Target, UPF0235 protein EYQ54_06265 from a Myxococcales bacterium: MADFPIPKSSPPEPPSASALHVESGPDWVGFWIHVTPRARQERIRGCHGDALRVAVKEPPVGGKANRACQALLAQALGVPRAAIDLDPAARGRRKRVRAHGDPEQLRIRLGALAARARLG

Starting antibody Fv, numbered sequentially along each chain: VH: QVQLVQSGGGVVQPRRSLRLSCAASGFTFSKYYMHWVRQAPGKGLEWVAVIFYSGSRTYYADSVKGRFTVSRDNSKNTLYLQMNSLRAEDTSVYYCARLFWGGFGSSYYYEYFDTWGQGTLVTVSS VL: QPVLTQPPSASGSPGQRVTISCSGSSSFSSMDYANWYQQLPGTAPKLLIYSANKRPSGVPDRFSGSKSGTSASLAISGLQSEDEAVYYCAAEPGLFSRGLVFGGGTKLTVL

Structure prediction before any mutation:
């Protein structure tokens, strides 16, 4: 598994939308997501602690939820699925993501997703 | 009109090198991921390599890792495949292909090769 | 080694329905984004079906795709002589693999 550094998590700060930490490299950004499987609707909005909230319809079985997260993140960030790396060793709902692309553009898109209010 | 025009093939001896080119027109080349796919005579398609739109990341089939290098020059709208240490089993028609992708939600996501080059034959023989 | 397995050949008479299977090895978790390509003799492949069951503009509705588990299927109804070609499925094995995989191809003969 080349080029997939996994930073060790710290105890979380109190959650807020402005708390999403986005690590940047020359052609990538890194961030945490919190996955809700078996959701009624698929969405990316807001944060759970320091992690971007991602809801998928797929069950958490056989990699289905991870594959749906990858596709949904790709669409939301404007990149193909190949640009979205999920940590394959992660087992819970909290997953490390690296997205490849223009870091400035991706950071702007992530900030907008982290700040989104739920539809009424 | 979206086009991919290939060049650089030919007959080479084993252990030699060859560089293939794929010239793109009719689209903003620097916004697309590009792939190489090959087909040995009388055989099926085999994926070879992918390069990200900036050139920053590449991935290869196990059969070519360490011997082939994909690259791109976005100022010249050209994709390249450098093939070193060629073997008889590398004999194939080589295609470049543009990745097209999009969709709404995971149920409507799509990702496929929408445009292919005409193919370039590489023959590796003694 | 991820593998997509297709029958090497298929045949049918004009007007009939033919199906072509594509079965993923254990490293595949789904066929949700599987594609089908048609390759006419001497030409580059052409997209026929994307995301398992969707047709791009310009592909006749007699071509259809389906998926079940780690398998995909292409169906051609109302078979015509111009359908004689090699058909390839293609899919990404999963999050733990970075490669794209093609099936071995199915040579369709119209009788």
């Amino acid at each position: 598994m080349a080029d997939f550094p996994i930073p060790k998590s710290s105890p979380p700060e109190p959650p807020s939308a402005s708390a999403l930490h986005v690590e940047s490299g020359p052609d990538w950004v890194g961030f945490w997501i919190h996955v809700t499987p078996r959701a009624r609707q698929e969405r990316i909005r807001g944060c759970h602690g320091d992690a971007l909230r991602v809801a998928v319809k797929e069950p958490p079985v056989g990699g289905k939820a991870n594959r749906a997260c990858q596709a949904l993140l790709a669409q939301a960030l404007g990149v193909p699925r190949a640009a979205i790396d999920l940590d394959p060793a992660a087992r819970g709902r909290r997953k490390r993501v690296r997205a490849h692309g223009d870091p400035e553009q991706l950071r702007i898109r992530l900030g907008a997703l982290a700040a989104r209010a739920r539809l009424g | 009109q979206v086009q991919l025009v290939q060049s650089g093939g030919g007959v080479v001896q084993p252990r030699r090198s060859l560089r293939l080119s794929c010239a793109a027109s009719g689209f903003t080349f620097s916004k697309y991921y590009m792939h190489w796919v090959r087909q040995a005579p009388g055989k099926g398609l085999e994926w070879v390599a992918v390069i990200f739109y900036s050139g920053s990341r590449t991935y290869y089939a196990d059969s070519v890792k360490g011997r082939f290098t994909v690259s791109r020059d976005n100022s010249k709208n050209t994709l390249y495949l450098q093939m070193n240490s060629l073997r008889a089993e590398d004999t194939s028609v080589y295609y470049c292909a543009r990745l097209f992708w999009g969709g709404f939600g995971s149920s409507y996501y799509y990702e496929y090769f929408d445009t292919w080059g005409q193919g370039t034959l590489v023959t590796v023989s003694s | 080694q991820p593998v997509l397995t297709q029958p090497p050949s298929a045949s049918g008479s004009p007007g009939q329905r033919v199906t072509i299977s594509c079965s993923g090895s254990s490293s595949f978790s789904s066929m949700d984004y599987a594609n089908w390509y048609q390759q006419l003799p001497g030409t580059a492949p052409k997209l026929l079906i994307y995301s398992a069951n969707k047709r791009p503009s310009g592909v006749p509705d007699r071509f259809s795709g389906s998926k079940s588990g780690t398998s995909a299927s292409l169906a051609i109804s109302g078979l015509q002589s111009e359908d004689e070609a090699v058909y390839y499925c293609a899919a990404e094995p999963g999050l733990f693999s970075r490669g794209l995989v093609f099936g071995g191809g199915t040579k369709l003969t119209v009788l």

Every structure and binding outcome here was predicted by computer, and none was measured in an assay.

## Mutant 1: heavy Y33R

Heavy Y33R replaced an aromatic ring in CDR-H1 with a positive side chain. The starting design had no reliable placement on the target, so Y33 had no assignable contacts. The edit was expected to hurt and was dropped. The placement remained uncertain, leaving no structural explanation.

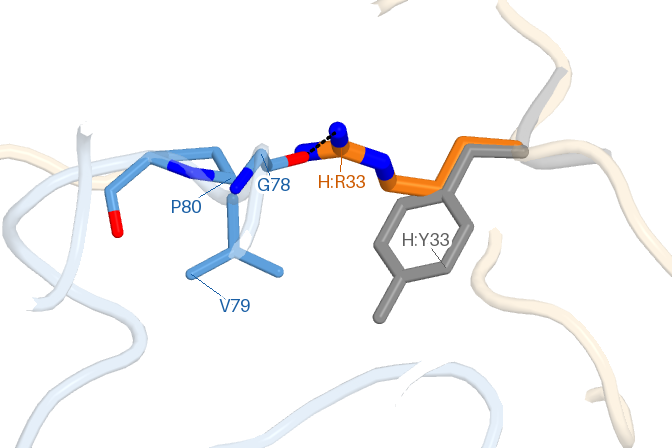
Heavy Y33R near target G78, V79 and P80, with the old binder overlaid on the new pose (old side chain gray, new one orange, target residues blue). Throughout, dashed lines are the polar contacts of just the one model drawn; the text goes by what most predictions agree on, which may be fewer bonds.

## Mutant 2: light D32G

Light D32G removed a negative side chain, its partners unknown, from CDR-L1. By the model, this mutant was less likely to bind than the start, which remained the working design. Glycine can loosen a loop, but without a dependable pose that was only a guess.

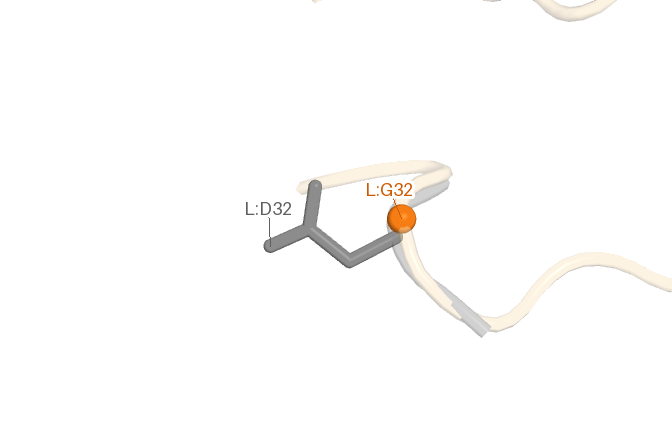
Light D32G, with the old binder overlaid on the new pose and no target residue close enough to draw.

## Mutant 3: heavy E111Y, light S30Y and F96Y

Tyrosines replaced heavy E111 in CDR-H3, light S30 in CDR-L1 and light F96 in CDR-L3, none of which had known contacts. The trio was expected to hurt and was discarded. The complex was still unresolved, and no single edit could be blamed.

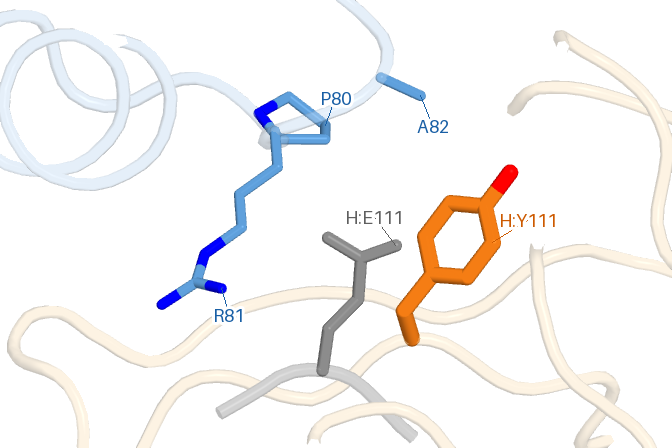
Heavy E111Y near target P80, R81 and A82.

## Mutant 4: heavy Y53F

Heavy Y53F removed the hydroxyl from a CDR-H2 tyrosine with no established partners. The mutant was more likely to bind, by the model, and became the working design.

A credible pose now appeared, with F53 grazing the target loop of G78, V79 and P80. That nonpolar patch may favor a ring without a hydroxyl to bury, although such faint contact did not fully explain the gain.

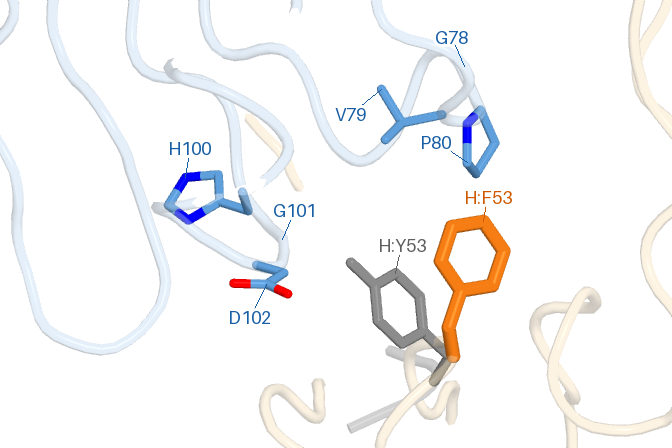
Heavy Y53F beside target G78, V79, P80, H100, G101 and D102.

## Mutant 5: heavy Y33F and F52R, light F96Y

This mutant combined heavy Y33F, heavy F52R and light F96Y. Heavy Y33 had rested on target P80, heavy F52 on target A83 and H100, and light F96 on target D85 and D87. The set was expected to make little difference and was not kept.

Heavy F33 added target A82 and A83, while heavy R52 traded its packing for a hydrogen bond to the A82 backbone. Light Y96 moved to target P88, which light L95 left. Gains and losses may have cancelled.

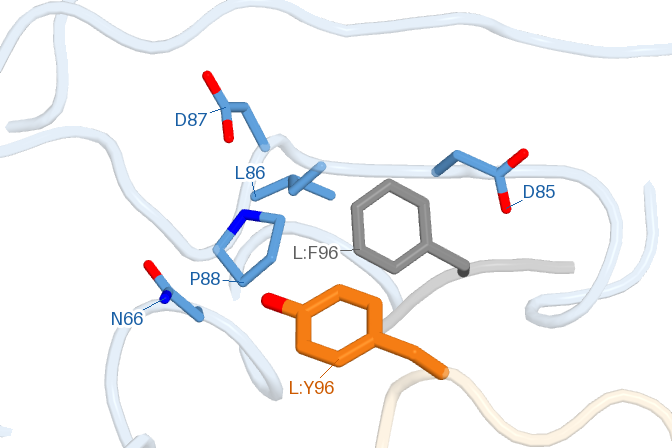
Light F96Y near target N66, D85, L86, D87 and P88.

## Mutant 6: heavy R57M, G105K and S107V

The edits were heavy R57M in CDR-H2 and heavy G105K and S107V in CDR-H3. R57 had formed a salt bridge with target D27 and a hydrogen bond with target H100. The G105 backbone had bonded to target Q75, and S107 had brushed target E42. The model rated this mutant less likely to bind, so the working design stood.

M57 kept only packing against H100, and K105 found no lasting partner, though the V107 backbone took over the Q75 bond. Heavy W101 and S106 also lost hydrogen bonds. The cost may have been spread over these polar contacts.

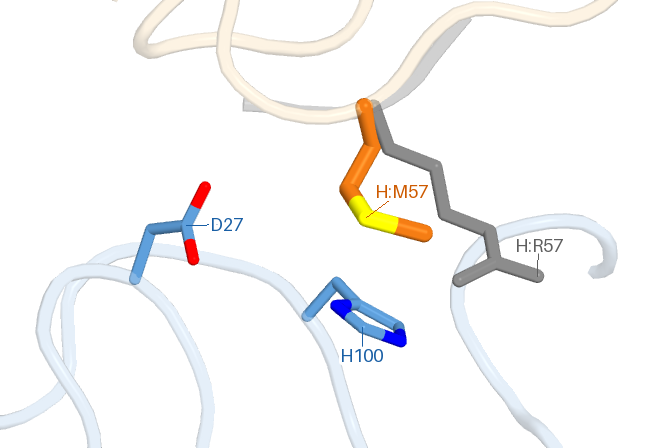
Heavy R57M beside target D27 and H100, with the old binder overlaid on the new pose.

## Mutant 7: heavy G103Y

Heavy G103Y put a large ring on a CDR-H3 residue that had only skimmed target Q75. It was expected to hurt badly and was rejected. The model could no longer place the antibody reliably. The loop probably needed either glycine's small size or its backbone freedom beside this target helix.

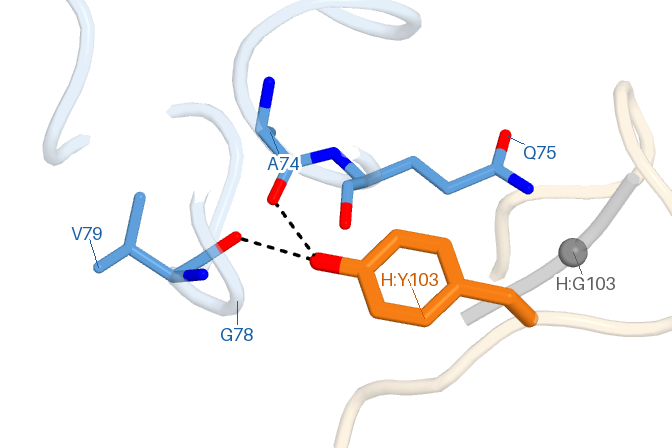
Heavy G103Y near target A74, Q75, G78 and V79.

## Mutant 8: light S30D

Light S30D introduced a negative charge where serine had touched and hydrogen-bonded to target R67. The edit was expected to help and joined the working design.

D30 formed a salt bridge with R67, a likely source of the gain. New backbone hydrogen bonds also linked light G94 to R67 and heavy F104 to target Q75. Less favorably, light D32 now lay near the similarly charged target E58.

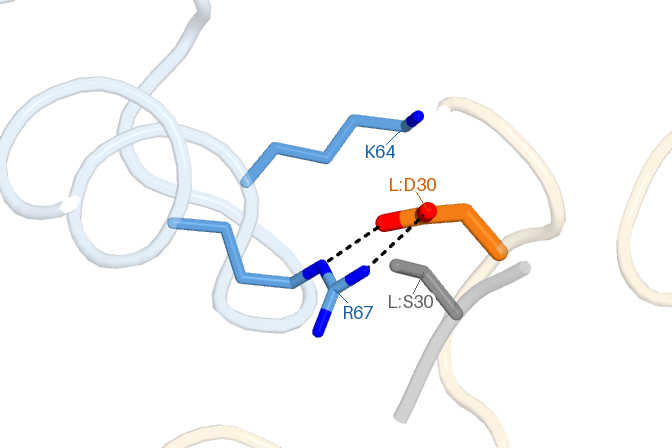
Light S30D beside target K64 and R67.

## Mutant 9: heavy G103Y and S106D

Heavy G103Y was paired with heavy S106D. G103 had lightly touched target Q75, while S106 had hydrogen-bonded to target E42 and lain against target A68. By the model, the mutant was far less likely to bind, and it was set aside.

Y103 bonded to the target A74 backbone and D106 to Q75, but the pose shifted. Heavy R57 swapped target D27 for D85, and heavy L99 lost target P80. Tyrosine had already been costly alone, and aspartate may also have been repelled by E42.

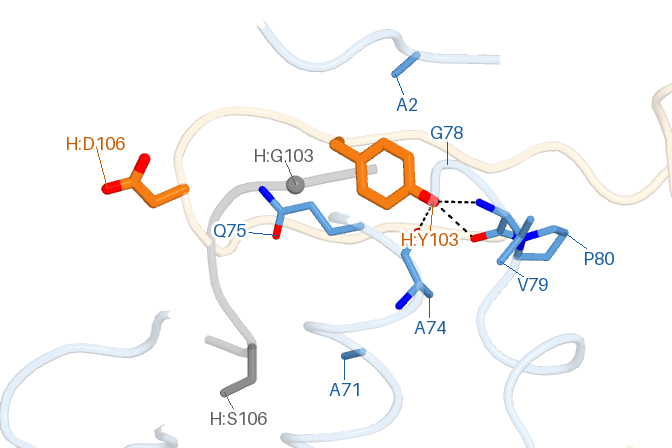
Heavy G103Y and S106D with target A2, A71, A74, Q75, G78, V79 and P80.

## Mutant 10: light D30S, L95A and R98K

Light D30S came with light L95A and R98K, both in CDR-L3. D30 had paired with target R67, and L95 had contacted target N66, R67, Q70 and P88. R98 had bridged to target D85 and bonded to the target A82 backbone. This mutant was about as likely to bind, by the model, and was not adopted.

S30 returned to a hydrogen bond with R67, A95 retained only a backbone bond to Q70, and K98 preserved both of arginine's interactions. Either the lost contacts were dispensable or one edit offset the others.

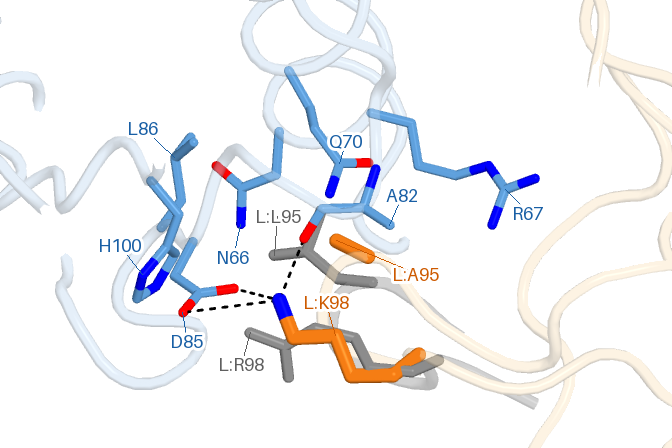
Light L95A and R98K with target N66, R67, Q70, A82, D85, L86 and H100.

## Mutant 11: light S29T and R98K

Light S29T, in CDR-L1, accompanied light R98K. S29 had grazed target G62 and R67, and R98 had held target A82 and D85. Together the edits were expected to help, and both were carried forward.

T29 remained marginal, while K98 kept its bonds and added packing against A82. Light Y33 and E92 gained contacts with R67, the latter a salt bridge, as light G94 lost its bond there. A better fit around R67 may have mattered, but neither edit was tested alone.

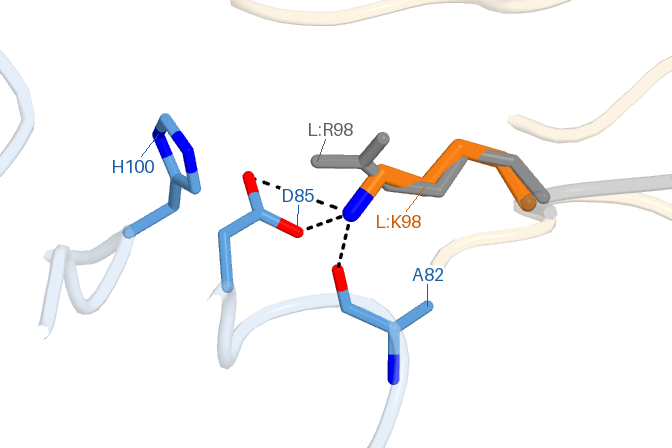
Light R98K beside target A82, D85 and H100.

## Mutant 12: heavy F104H

Heavy F104H altered a CDR-H3 residue whose backbone had bonded to target Q75. The model judged the mutant more likely to bind, making it the working design.

H104 kept that bond, while light D32 lost a salt bridge with target K64 and light K98 its packing against target A82. The contacts did not explain the gain, though a more polar ring may suit a position with no target surface to cover.

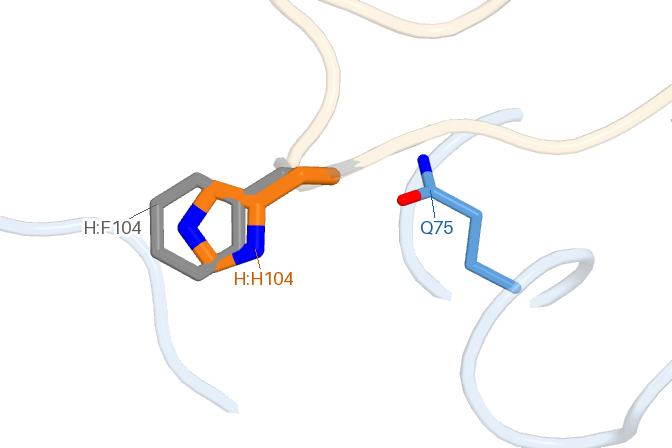
Heavy F104H beside target Q75.

## Mutant 13: heavy Y33F, R57Y and W101H

This mutant carried heavy Y33F, R57Y and W101H. Y33 had touched target P80, and W101, in CDR-H3, had covered target G78 through P80. R57 had bonded to target D27 and H100 but sat near the positive target R98. The combination was expected to help, and all three edits entered the working design.

F33 again reached target A82 and A83. Y57 lay against D27 and H100, giving up the salt bridge but removing the repulsion. H101 bonded to the G78 backbone while still touching V79 and P80. Heavy F53 and S54 gained contacts, and heavy S56, H104 and S106 lost some. Broader packing and better charge balance plausibly contributed, but the credit could not be divided.

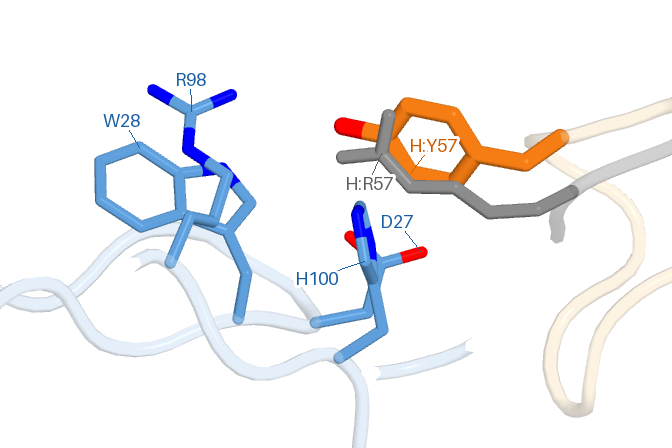
Heavy R57Y beside target D27, W28, R98 and H100.

## Mutant 14: heavy L99A

Heavy L99A shortened a CDR-H3 leucine that had pressed against target P80. The mutant was far less likely to bind, by the model, and the leucine stayed. A99 made no stable target contact, and light Y33 lost target A71. Leucine probably filled space against the proline and supported the neighboring interface.

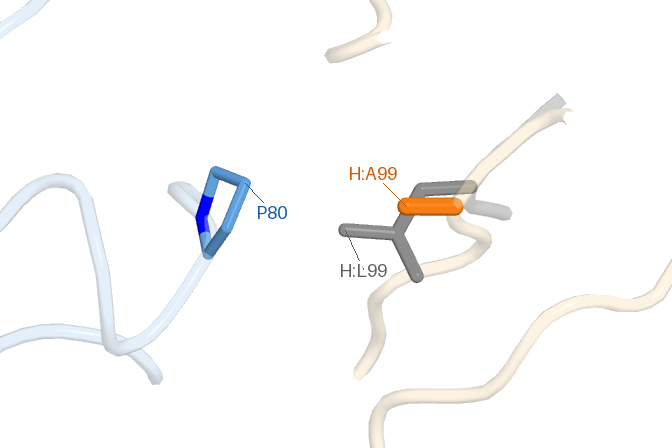
Heavy L99A beside target P80.

## The resulting design

Mutant 13 was the best design, with a confident pose and a far higher modelled likelihood of binding than the start. It carried heavy Y33F, Y53F, R57Y, W101H and F104H, and light S29T, S30D and R98K.

Its sequence: VH: QVQLVQSGGGVVQPRRSLRLSCAASGFTFSKYFMHWVRQAPGKGLEWVAVIFFSGSYTYYADSVKGRFTVSRDNSKNTLYLQMNSLRAEDTSVYYCARLFHGGHGSSYYYEYFDTWGQGTLVTVSS VL: QPVLTQPPSASGSPGQRVTISCSGSSSFTDMDYANWYQQLPGTAPKLLIYSANKRPSGVPDRFSGSKSGTSASLAISGLQSEDEAVYYCAAEPGLFSKGLVFGGGTKLTVL

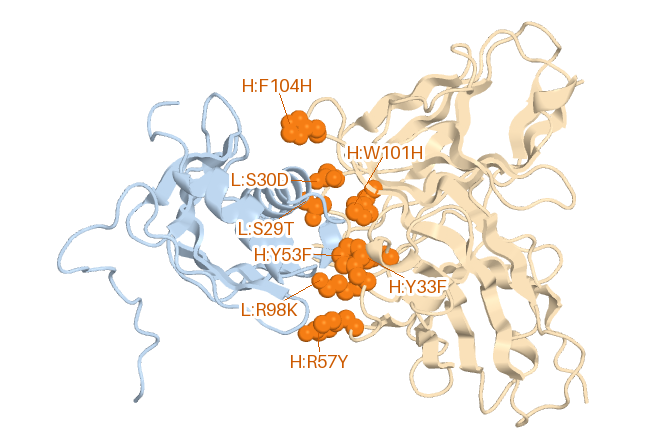
The final complex, with the target pale blue, the binder pale orange and side chains that differ from the start as orange spheres.

## What the target wants

The predictions favored nonpolar and ring-shaped side chains around target P80, supplied by heavy F33, F53, L99 and H101. Single edits supported leucine at heavy 99 and phenylalanine at heavy 53. Heavy F52 and Y57 covered target H100, while heavy Y109 lay against target A74 and Q75.

They also favored complementary charges: light D30 and E92 for target R67, light E92 and heavy E111 for target R81, and light K98 for target D85. Not every salt bridge appeared essential, since those at heavy 57 and light 30 were lost in combinations that did no worse.

The clearest things to avoid were shrinking heavy L99 and putting a bulky ring at heavy G103. Arginine at heavy 33 and glycine at light 32 were also disfavored, though they were tested only before a reliable pose emerged.